# Reshaping a nanobody against a DUF4279 protein

The starting design was a 116-residue nanobody set against a DUF4279 domain-containing protein from Flavobacteriales. All structures and effects on binding described here were inferred by computation, not observed in experiments.

Target sequence: MDYNTNIKITFSIFGCSFDPNDFTLLLGIVPTNIWVEGELIPNNKKNKKREESAWEYSVHSSTVYFEEVSDKLVAVFKEKMSLVDNYINEINHLTIKFDIVLEIIEEQGIVLYFNKSFLNMVNELNAEIEVDTYILKSE

Starting nanobody: QLQLVESGGGLVQAGGSLRLSCTASGSSIGMGWFRQGPGKEREFVAYILMNNGYTYYADSVKGRFTISRDNAKNTLYLQMNSLKSEDTAVYYCAANDEDSPYWNVWGKGTRVTVSS

Here is the predicted structure of the unmutated complex.
């Protein structure tokens, strides 16, 4: 059952007054999700609009080992860190966040082992971490 | 190994239309079109995210070009309308492969020539 527990980490850059497609072009990285301030929210019957722009890249895996997922995320940005940092510092007021979603099979546990490479990335980007935990029932 | 094969290039008069196709041998998160004109660096044209259909266009083609996809056929399209001589280029399909987030898979290109 260990392989049914899921860990997802999303690197997000969000805020107002920036074009997130600049990140796609600057980094040469295909985002896993992206939206622009002022666009209609998909499948919203009240025609609500996005209040901020966002650029997101997510990795996930069926594992109980957090570092297996965090190492994949760090590897994506390893050689791009100075480009990201320079862009963020020029725009100012952007929020950088790592969203960690844990979907844990009942009676299993996860150790959130934040290794040095992940912590260095979080610190260099002056980012925030959010963890959401969900317990899933077997069957 | 993800492979991309473009087709649909050719000679067309200014103001005309042309549709490019790119068939992928596998799945990707996003696919796009880039182009390289004579003596110029390769430049972005358009991309689409495969899971939700989000599209983005370079300013130079916005309103004239439409990117679309057929997920059942793993095929990307570029409908090019109101063509101008400055659209003359080799057009490349690009994508990420399964384990890479980068635009790291490229087709060999298809040539579009727009005559006055």
């Amino acid at each position: 059952m260990d392989y049914n527990t899921n860990i997802k980490i999303t690197f997000s850059i969000f805020g107002c007054s920036f074009d997130p497609n600049d990140f796609t072009l600057l980094l040469g990285i295909v985002p896993t999700n992206i939206w622009v301030e002022g666009e209609l929210i998909p499948n919203n019957k009240k025609n609500k609009k996005r209040e901020e722009s966002a650029w997101e890249y997510s990795v996930h895996s069926s594992t109980v080992y957090f570092e297996e997922v965090s190492d994949k995320l760090v590897a994506v940005f390893k050689e791009k860190m100075s480009l990201v940092d320079n862009y963020i510092n020029e725009i100012n007021h952007l929020t950088i966040k790592f969203d960690i979603v844990l979907e844990i099979i009942e009676e299993q546990g996860i150790v959130l082992y934040f290794n040095k490479s992940f912590l260095n990335m979080v610190n260099e980007l002056n980012a925030e971490i959010e963890v959401d935990t969900y317990i899933l029932k077997s069957e | 190994q993800l492979q991309l094969v473009e087709s649909g290039g050719g000679l067309v008069q200014a103001g005309g239309s042309l549709r490019l196709s790119c068939t992928a041998s596998g799945s990707s998160i996003g696919m796009g079109w880039f182009r390289q004109g004579p003596g110029k660096e390769r430049e972005f044209v358009a991309y689409i995210l495969m899971n939700n259909g989000y599209t983005y266009y370079a300013d130079s083609v916005k309103g004239r070009f439409t990117i679309s996809r057929d997920n059942a056929k793993n095929t990307l399209y570029l409908q090019m309308n109101s063509l101008k001589s400055e659209d003359t280029a080799v057009y490349y399909c690009a994508a990420n492969d399964e384990d890479s987030p980068y635009w790291n898979v490229w087709g060999k290109g298809t040539r579009v020539t727009v005559s006055s």

Numbering runs sequentially along each chain and follows no antibody scheme.

The binder's Tyr47, Tyr54 and Tyr56 gathered around Asn21 in a target helix, with Phe44 against nearby Leu25. Binder residues Ile29, Leu49, Asn96, Pro101, Tyr102 and Trp103 lined the target stretch from Gly28 to Thr32. Each mutant was built from, and compared with, the best design so far, called the template.

## 1. Tyr47 to Asp

The binder's Tyr47 hydrogen-bonded to target Asn21 and Thr24 and rested against the latter. Under its replacement by Asp, predicted affinity moved sharply downward. No reliable binding arrangement emerged, so there were no new contacts to read, though a short, charged side chain would plausibly fall short of the tyrosine's partners.

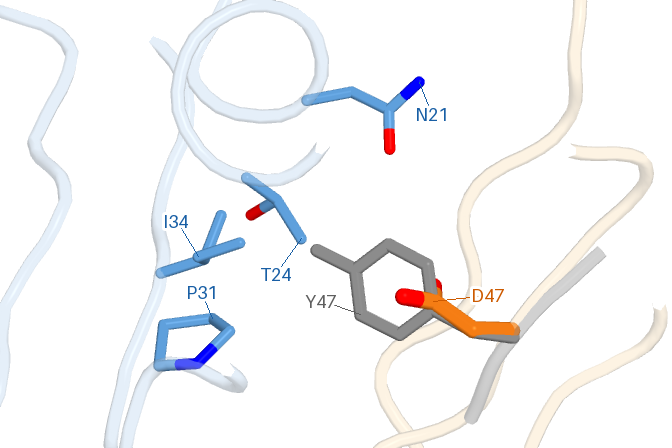
Tyr47 to Asp, with the old side chain in gray, the new one in orange, and target Asn21, Thr24, Pro31 and Ile34 in blue. Each close-up shows one of several predicted models, with close polar atoms joined by dashes; only those that persist from model to model count as bonds in the text.

## 2. Tyr56 to Asn

The binder's Tyr56 lay against target Asn21. Due to its replacement by Asn, the modelled interaction was severely undermined. Asn56 still touched Asn21 and even added a hydrogen bond to it, which suggests that a small polar group could not make up for the broad aromatic surface.

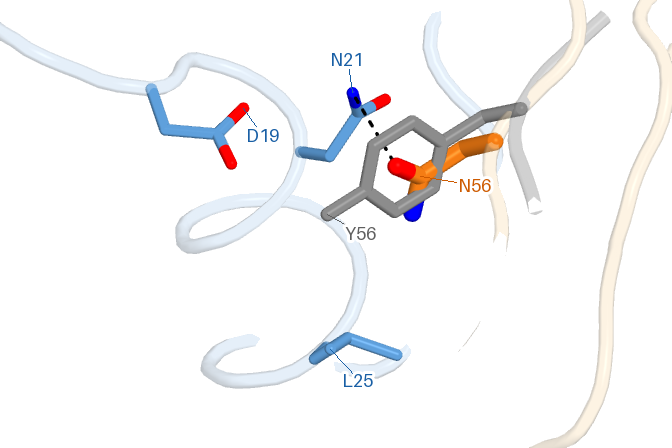
Tyr56 to Asn, beside target Asp19, Asn21 and Leu25.

## 3. Tyr54 to Trp

The binder's Tyr54 hydrogen-bonded to target Asn21 and pressed against it and Ile34. For the Trp variant, predicted binding deteriorated. The larger ring met target Trp35 and Pro42 instead, and these contacts apparently did not repay the loss of the original ones.

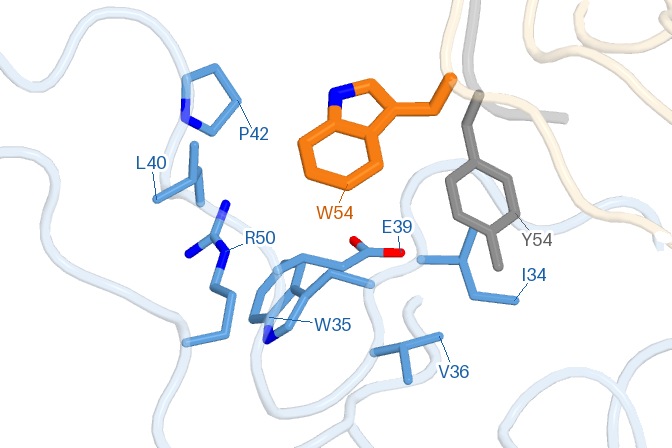
Tyr54 to Trp, among target Ile34, Trp35, Val36, Glu39 and Pro42.

## 4. Tyr47 to Asn, Tyr54 to Phe, Pro101 to Gly

Both binder tyrosines hydrogen-bonded to target Asn21, and Tyr47 also to Thr24. Pro101 paired its backbone with that of target Val30 and touched Tyr57 and Val76. The three replacements were made together, and the computed outcome was a steep decline in binding. The mutant could not be placed with confidence. Lost hydroxyls and a looser backbone may have contributed, but their effects could not be separated.

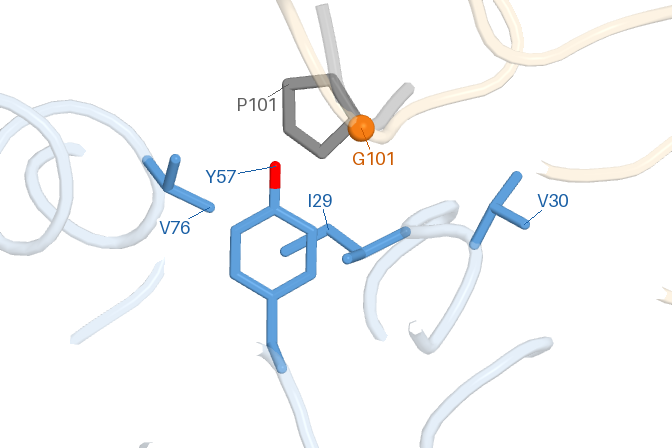
Pro101 to Gly, laid onto the earlier design's pose, with target Ile29, Val30, Tyr57 and Val76.

## 5. Asn51 to Ser, Tyr54 to Leu, Tyr56 to Gln

The binder's Asn51 grazed target Thr32, while both tyrosines engaged Asn21 and Tyr54 also met Ile34. Under these replacements, predicted affinity fell a long way. Ser51 found no lasting partner, Leu54 only brushed target Asn33 and Ile34, and Gln56 hydrogen-bonded to Asn21 and touched Ile34. Removing neighboring aromatic rings may have left this patch poorly covered, though no single replacement could be blamed.

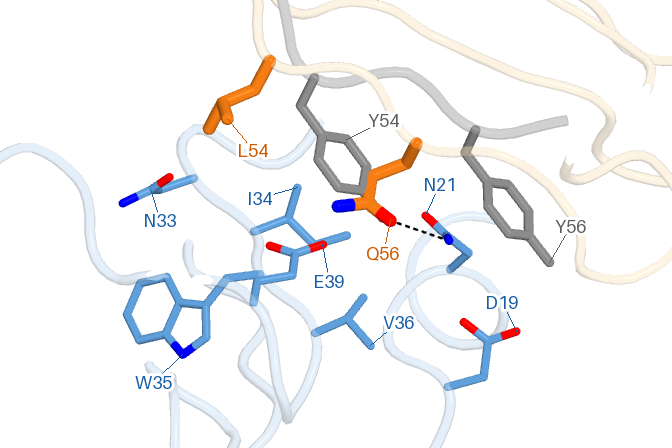
Tyr56 to Gln and Tyr54 to Leu, near target Asp19, Asn21, Asn33 and Ile34.

## 6. Tyr47 to Arg

The template was still the starting design, with Tyr47 bonded to target Asn21 and Thr24. Due to the switch to Arg, the predicted interaction was greatly weakened. No dependable pose was found. Arginine is long and can donate hydrogen bonds, so reach alone seemed insufficient without the rigid ring and its hydroxyl.

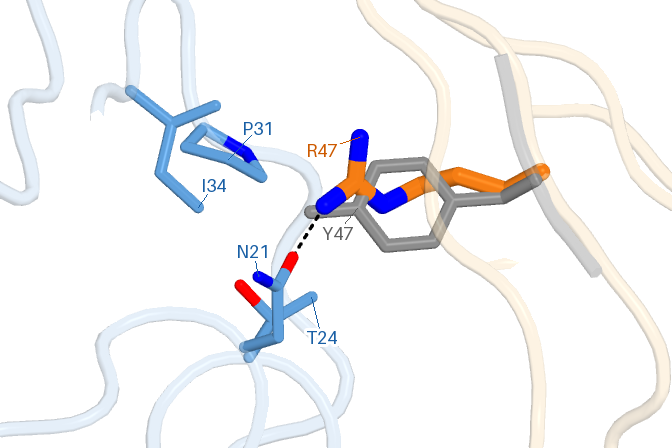
Tyr47 to Arg, with target Asn21, Thr24, Pro31 and Ile34.

## 7. Tyr47 to Asn

Here the binder's Tyr47, partner of target Asn21 and Thr24, became Asn with no accompanying replacements. For this variant, binding was expected to deteriorate greatly. Asn47 only skimmed target Pro31, the nanobody shifted, and its Tyr54 lost hold of Ile34 and its hydrogen bond to Asn21. Tyr47 therefore appeared to help position its neighbors as well.

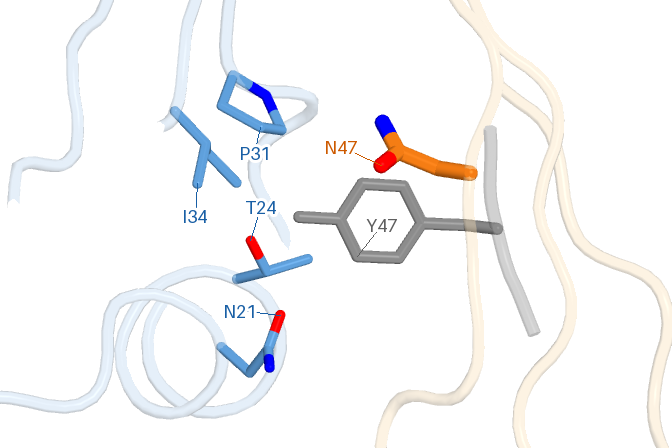
Tyr47 to Asn, near target Asn21, Thr24, Pro31 and Ile34.

## 8. Ile29 to Asn, Met50 to Phe, Tyr102 to Thr

The binder's Ile29 touched target Val30 and Thr32, and Met50 had no stable target contact. Tyr102 lay against target Ile29 and Lys80 and hydrogen-bonded to the Val76 backbone. All three were changed, and the predicted outcome for binding was an improvement. This mutant became the template.

Asn29 hydrogen-bonded to the backbone of target Val30, Thr102 rested on Gly28, and Phe50 remained without a target partner. Elsewhere, the binder's Tyr47 and Leu49 reached target Ile34, and Asn52 bonded to its backbone. Exposed backbone suits amide side chains, which may explain the gain, but the credit belonged to the replacements as a group.

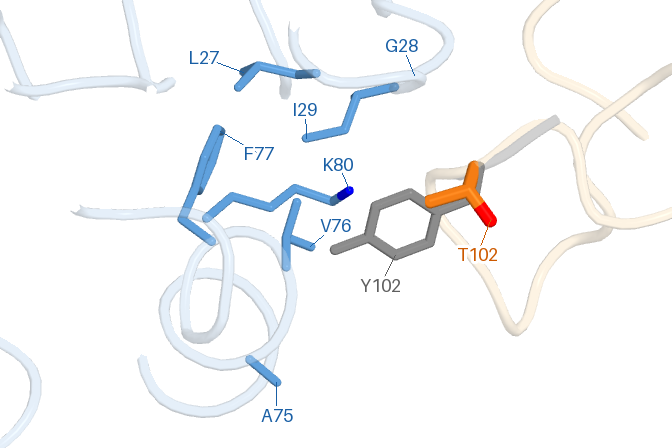
Tyr102 to Thr, among target Gly28, Ile29, Val76 and Lys80.

## 9. Tyr56 to Asp

In the new template, Tyr56 still leaned on target Asn21. Under its replacement by Asp, computed affinity moved downward. Asp56 hydrogen-bonded to Asn21, and the binder's Asn51 gained bonds to target Thr32 and Asn33, but Tyr47 lost target Ile34 and Thr102 lost Gly28. As with Asn at this position, extra hydrogen bonding seemed a poor trade for the ring.

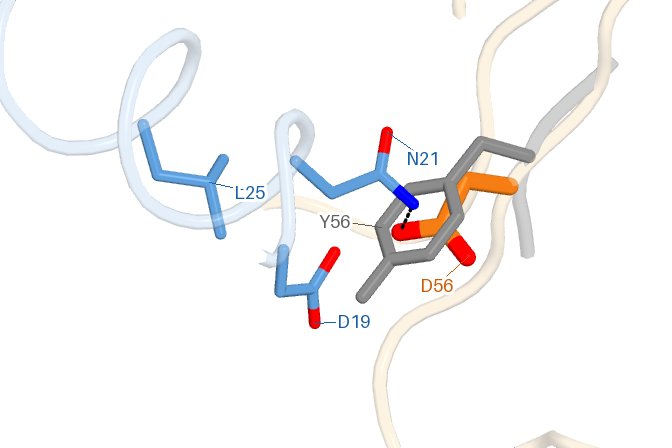
Tyr56 to Asp, beside target Asp19, Asn21 and Leu25.

## 10. Gly30 to His

The binder's Gly30 made only glancing contact with target Val30. With His in its place, the modelled interaction was essentially undisturbed, and the template was kept. His30 settled against Val30, but the binder's Asn29 and Tyr47 lost their hydrogen bonds while other contacts formed. Gains and losses may have roughly cancelled.

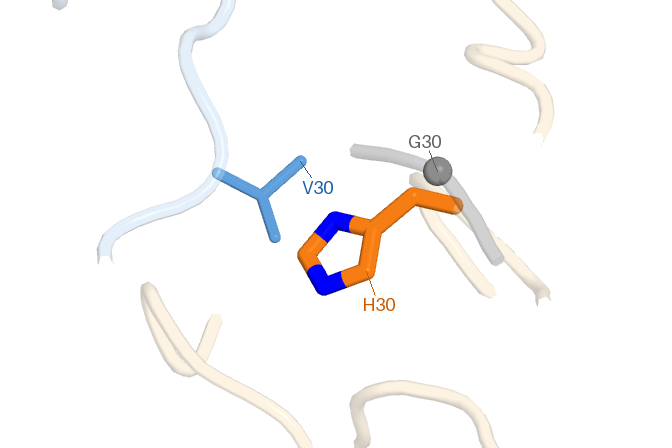
Gly30 to His, next to target Val30.

## 11. Tyr54 to His

The binder's Tyr54 hydrogen-bonded to target Asn21 and lay against it, Ile34 and Val36. For the His variant, predicted binding improved, and it became the template. His54 kept the Asn21 bond and the Ile34 contact, while the binder's Asn29 reached target Thr32 and Asn51 bonded to Asn33. Unlike the bulky Trp, a compact polar ring may have let its neighbors settle while still serving Asn21.

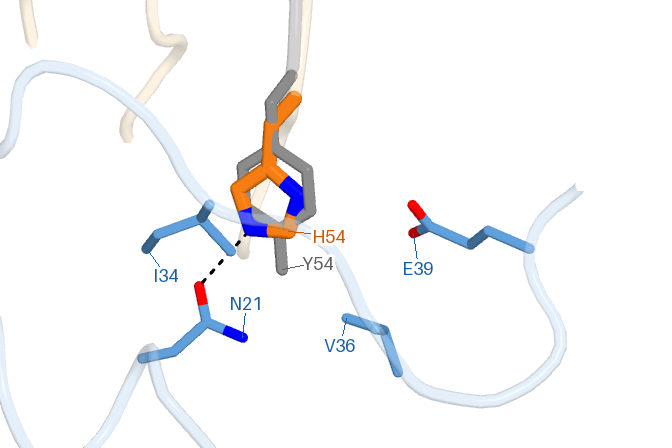
Tyr54 to His, with target Asn21, Ile34, Val36 and Glu39.

## 12. Asn52 to Gln, Asn96 to Tyr, Thr102 to Tyr

The binder's Asn52 hydrogen-bonded to target Asn33 and the Ile34 backbone, Asn96 touched Val30, and Thr102 touched Gly28. When all three were replaced, the computed outcome was a large decline in binding. Tyr102 recovered its original contacts and Tyr96 stayed on Val30, but Gln52 lost the Asn33 bond and the binder's Asn29 lost its bond to Val30. The larger side chains may together have disturbed this polar network.

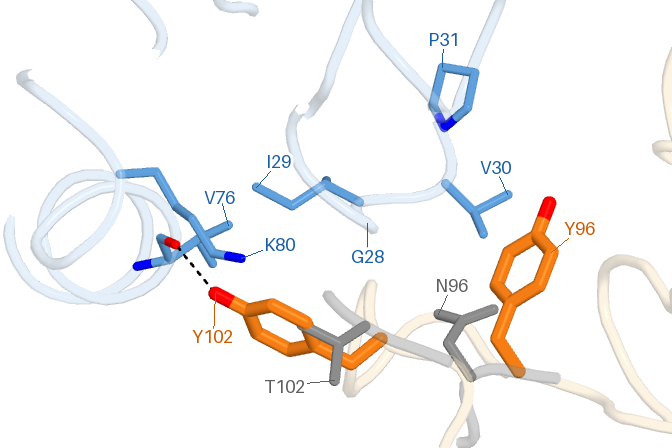
Thr102 to Tyr and Asn96 to Tyr, among target Gly28, Ile29, Val30, Val76 and Lys80.

## 13. Tyr47 to Asn

In the current template, Tyr47 retained its hydrogen bonds to target Asn21 and Thr24. Under replacement by Asn, predicted affinity again dropped steeply. No trustworthy pose emerged, suggesting that the gains elsewhere had not relieved the dependence on this tyrosine.

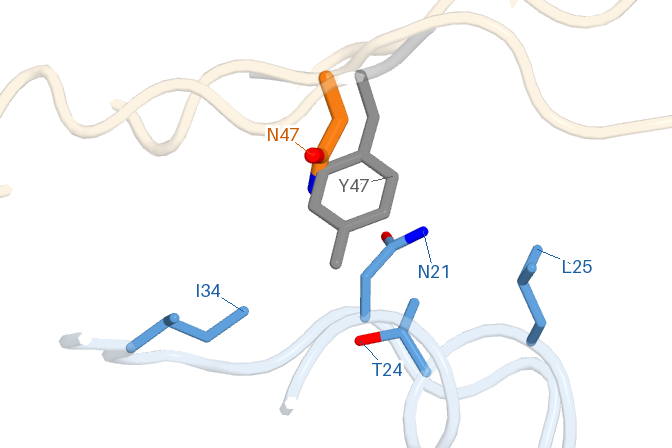
Tyr47 to Asn, with target Asn21, Thr24, Leu25 and Ile34.

## 14. Trp103 to Met

The binder's Trp103 covered target Gly28 and Val30. Due to its replacement by Met, the modelled interaction was badly undermined. Met103 reached only Val30, and the binder's Asn29 and Tyr47 lost their bonds to Val30 and Asn21, respectively, despite new contacts elsewhere. Glycine leaves the backbone open to a flat ring, a fit that a flexible chain probably could not reproduce.

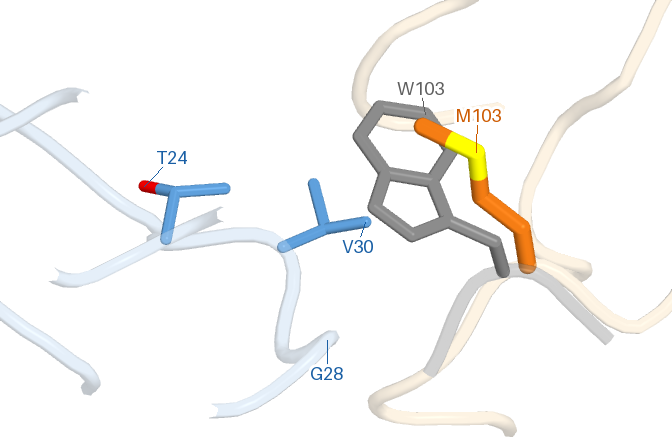
Trp103 to Met, near target Thr24, Gly28 and Val30.

## 15. Tyr47 to Thr, Asn52 to Leu, Trp103 to Gln

The binder's Tyr47 bonded to target Asn21 and Thr24, Asn52 bonded to Asn33 and Ile34, and Trp103 lay over Gly28 and Val30. For the triple variant, predicted binding deteriorated drastically. Its placement was too uncertain to show contacts. Other replacements at positions 47 and 103 had been costly alone, so the lost rings were plausible causes.

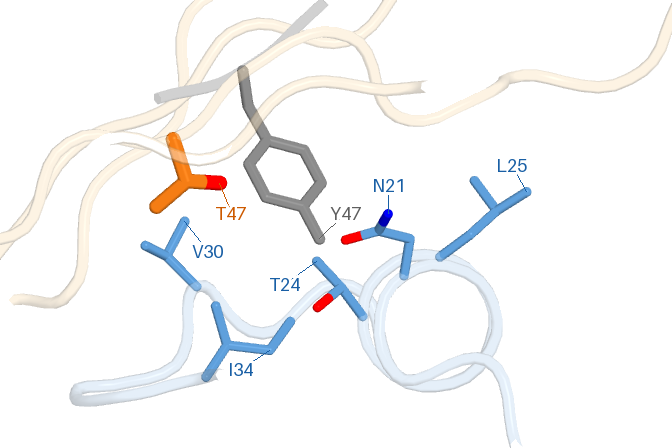
Tyr47 to Thr, among target Asn21, Thr24, Leu25, Val30 and Ile34.

## 16. Tyr47 to Ile

The binder's Tyr47, hydrogen-bonded to target Asn21 and Thr24, was changed to nonpolar Ile. The expected outcome for binding was a large decline. Ile47 scarcely reached either partner, and the binder's Asn29 lost its bond to target Val30. Hydrophobic character apparently could not stand in for the length and hydroxyl of tyrosine.

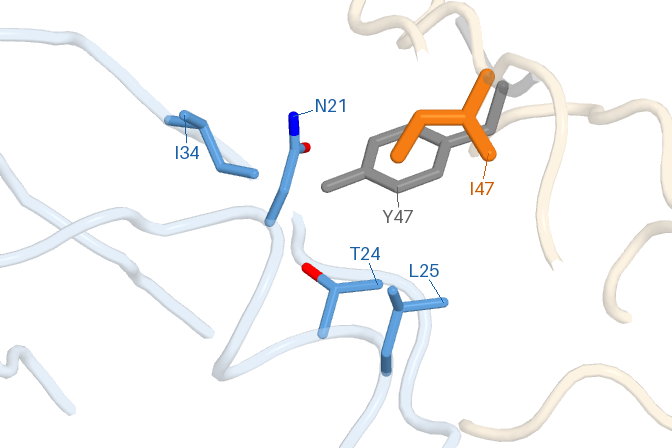
Tyr47 to Ile, beside target Asn21, Thr24, Leu25 and Ile34.

## 17. Asn52 to Thr, Thr102 to Gln, Trp103 to Phe

The binder's Asn52 bonded to target Asn33 and Ile34, Thr102 met Gly28, and Trp103 spanned Gly28 and Val30. Under these replacements, computed affinity moved far downward. No convincing pose was available to explain why. Keeping a ring at position 103 did not suffice in this combination, although Phe was not tested alone.

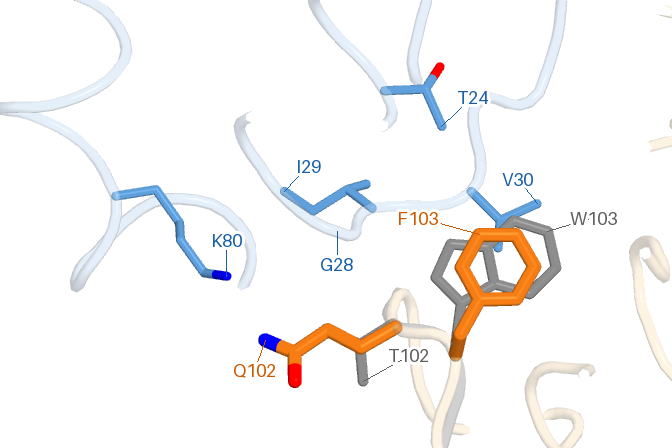
Trp103 to Phe and Thr102 to Gln, with target Thr24, Gly28, Ile29, Val30 and Lys80.

## 18. Leu49 to Ile

The binder's Leu49 sat against target Pro31, Asn33 and Ile34. Due to its replacement by Ile, the predicted interaction was reinforced, and the mutant became the template. Ile49 kept Pro31 and Ile34, while the binder's Asn51 moved against Asn33 and His54 gained a hydrogen bond to target Glu39. Moving the side chain's branch point may have made room for these polar neighbors.

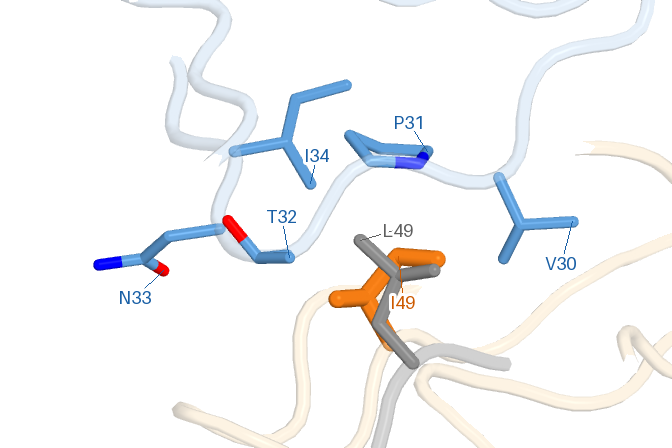
Leu49 to Ile, along target Val30, Pro31, Thr32, Asn33 and Ile34.

## The resulting design

Mutant 18 was the best overall, with predicted binding far better than at the start and a confidently modelled interface. It carried Ile29 to Asn, Leu49 to Ile, Met50 to Phe, Tyr54 to His and Tyr102 to Thr.

Final nanobody: QLQLVESGGGLVQAGGSLRLSCTASGSSNGMGWFRQGPGKEREFVAYIIFNNGHTYYADSVKGRFTISRDNAKNTLYLQMNSLKSEDTAVYYCAANDEDSPTWNVWGKGTRVTVSS

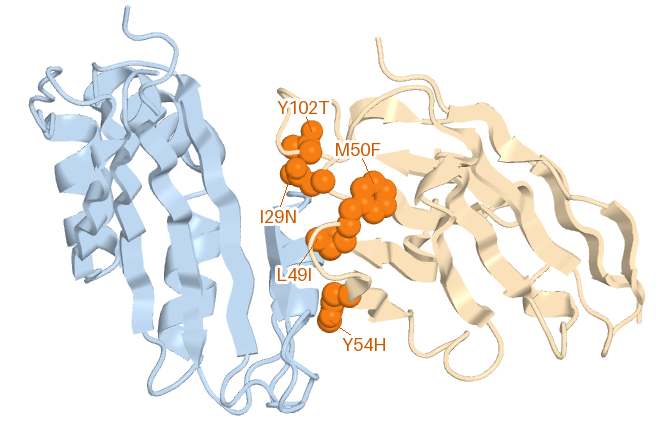
The whole final complex, with the target in pale blue, the binder in pale orange, and side chains that differ from the start as orange spheres.

## What this target wants from a binder

At the target helix bearing Asn21 and Thr24, the predictions favored aromatic side chains. Binder position 47 called for Tyr, since Asp, Arg, Asn and Ile each fared far worse. Position 56 preferred Tyr to small polar residues, even when they added a hydrogen bond. Position 54 did best with the compact His, which in the final model linked target Asn21 and Glu39.

Along the target stretch from Gly28 to Ile34, the predictions favored the broad ring of Trp at binder position 103 and the branched, nonpolar Ile at 49. The best design also paired the backbone of its Pro101 with target Val30 and used Asn at 29, 51 and 52 to bond with Val30, Asn33 and Ile34. These residues, like Phe50 and Thr102, were never changed singly, so their individual worth remained uncertain.

The predictions argued against giving up the rings at binder positions 47, 56 and 103, against enlarging position 54, and against judging a replacement by a new hydrogen bond without checking what its neighbors lost.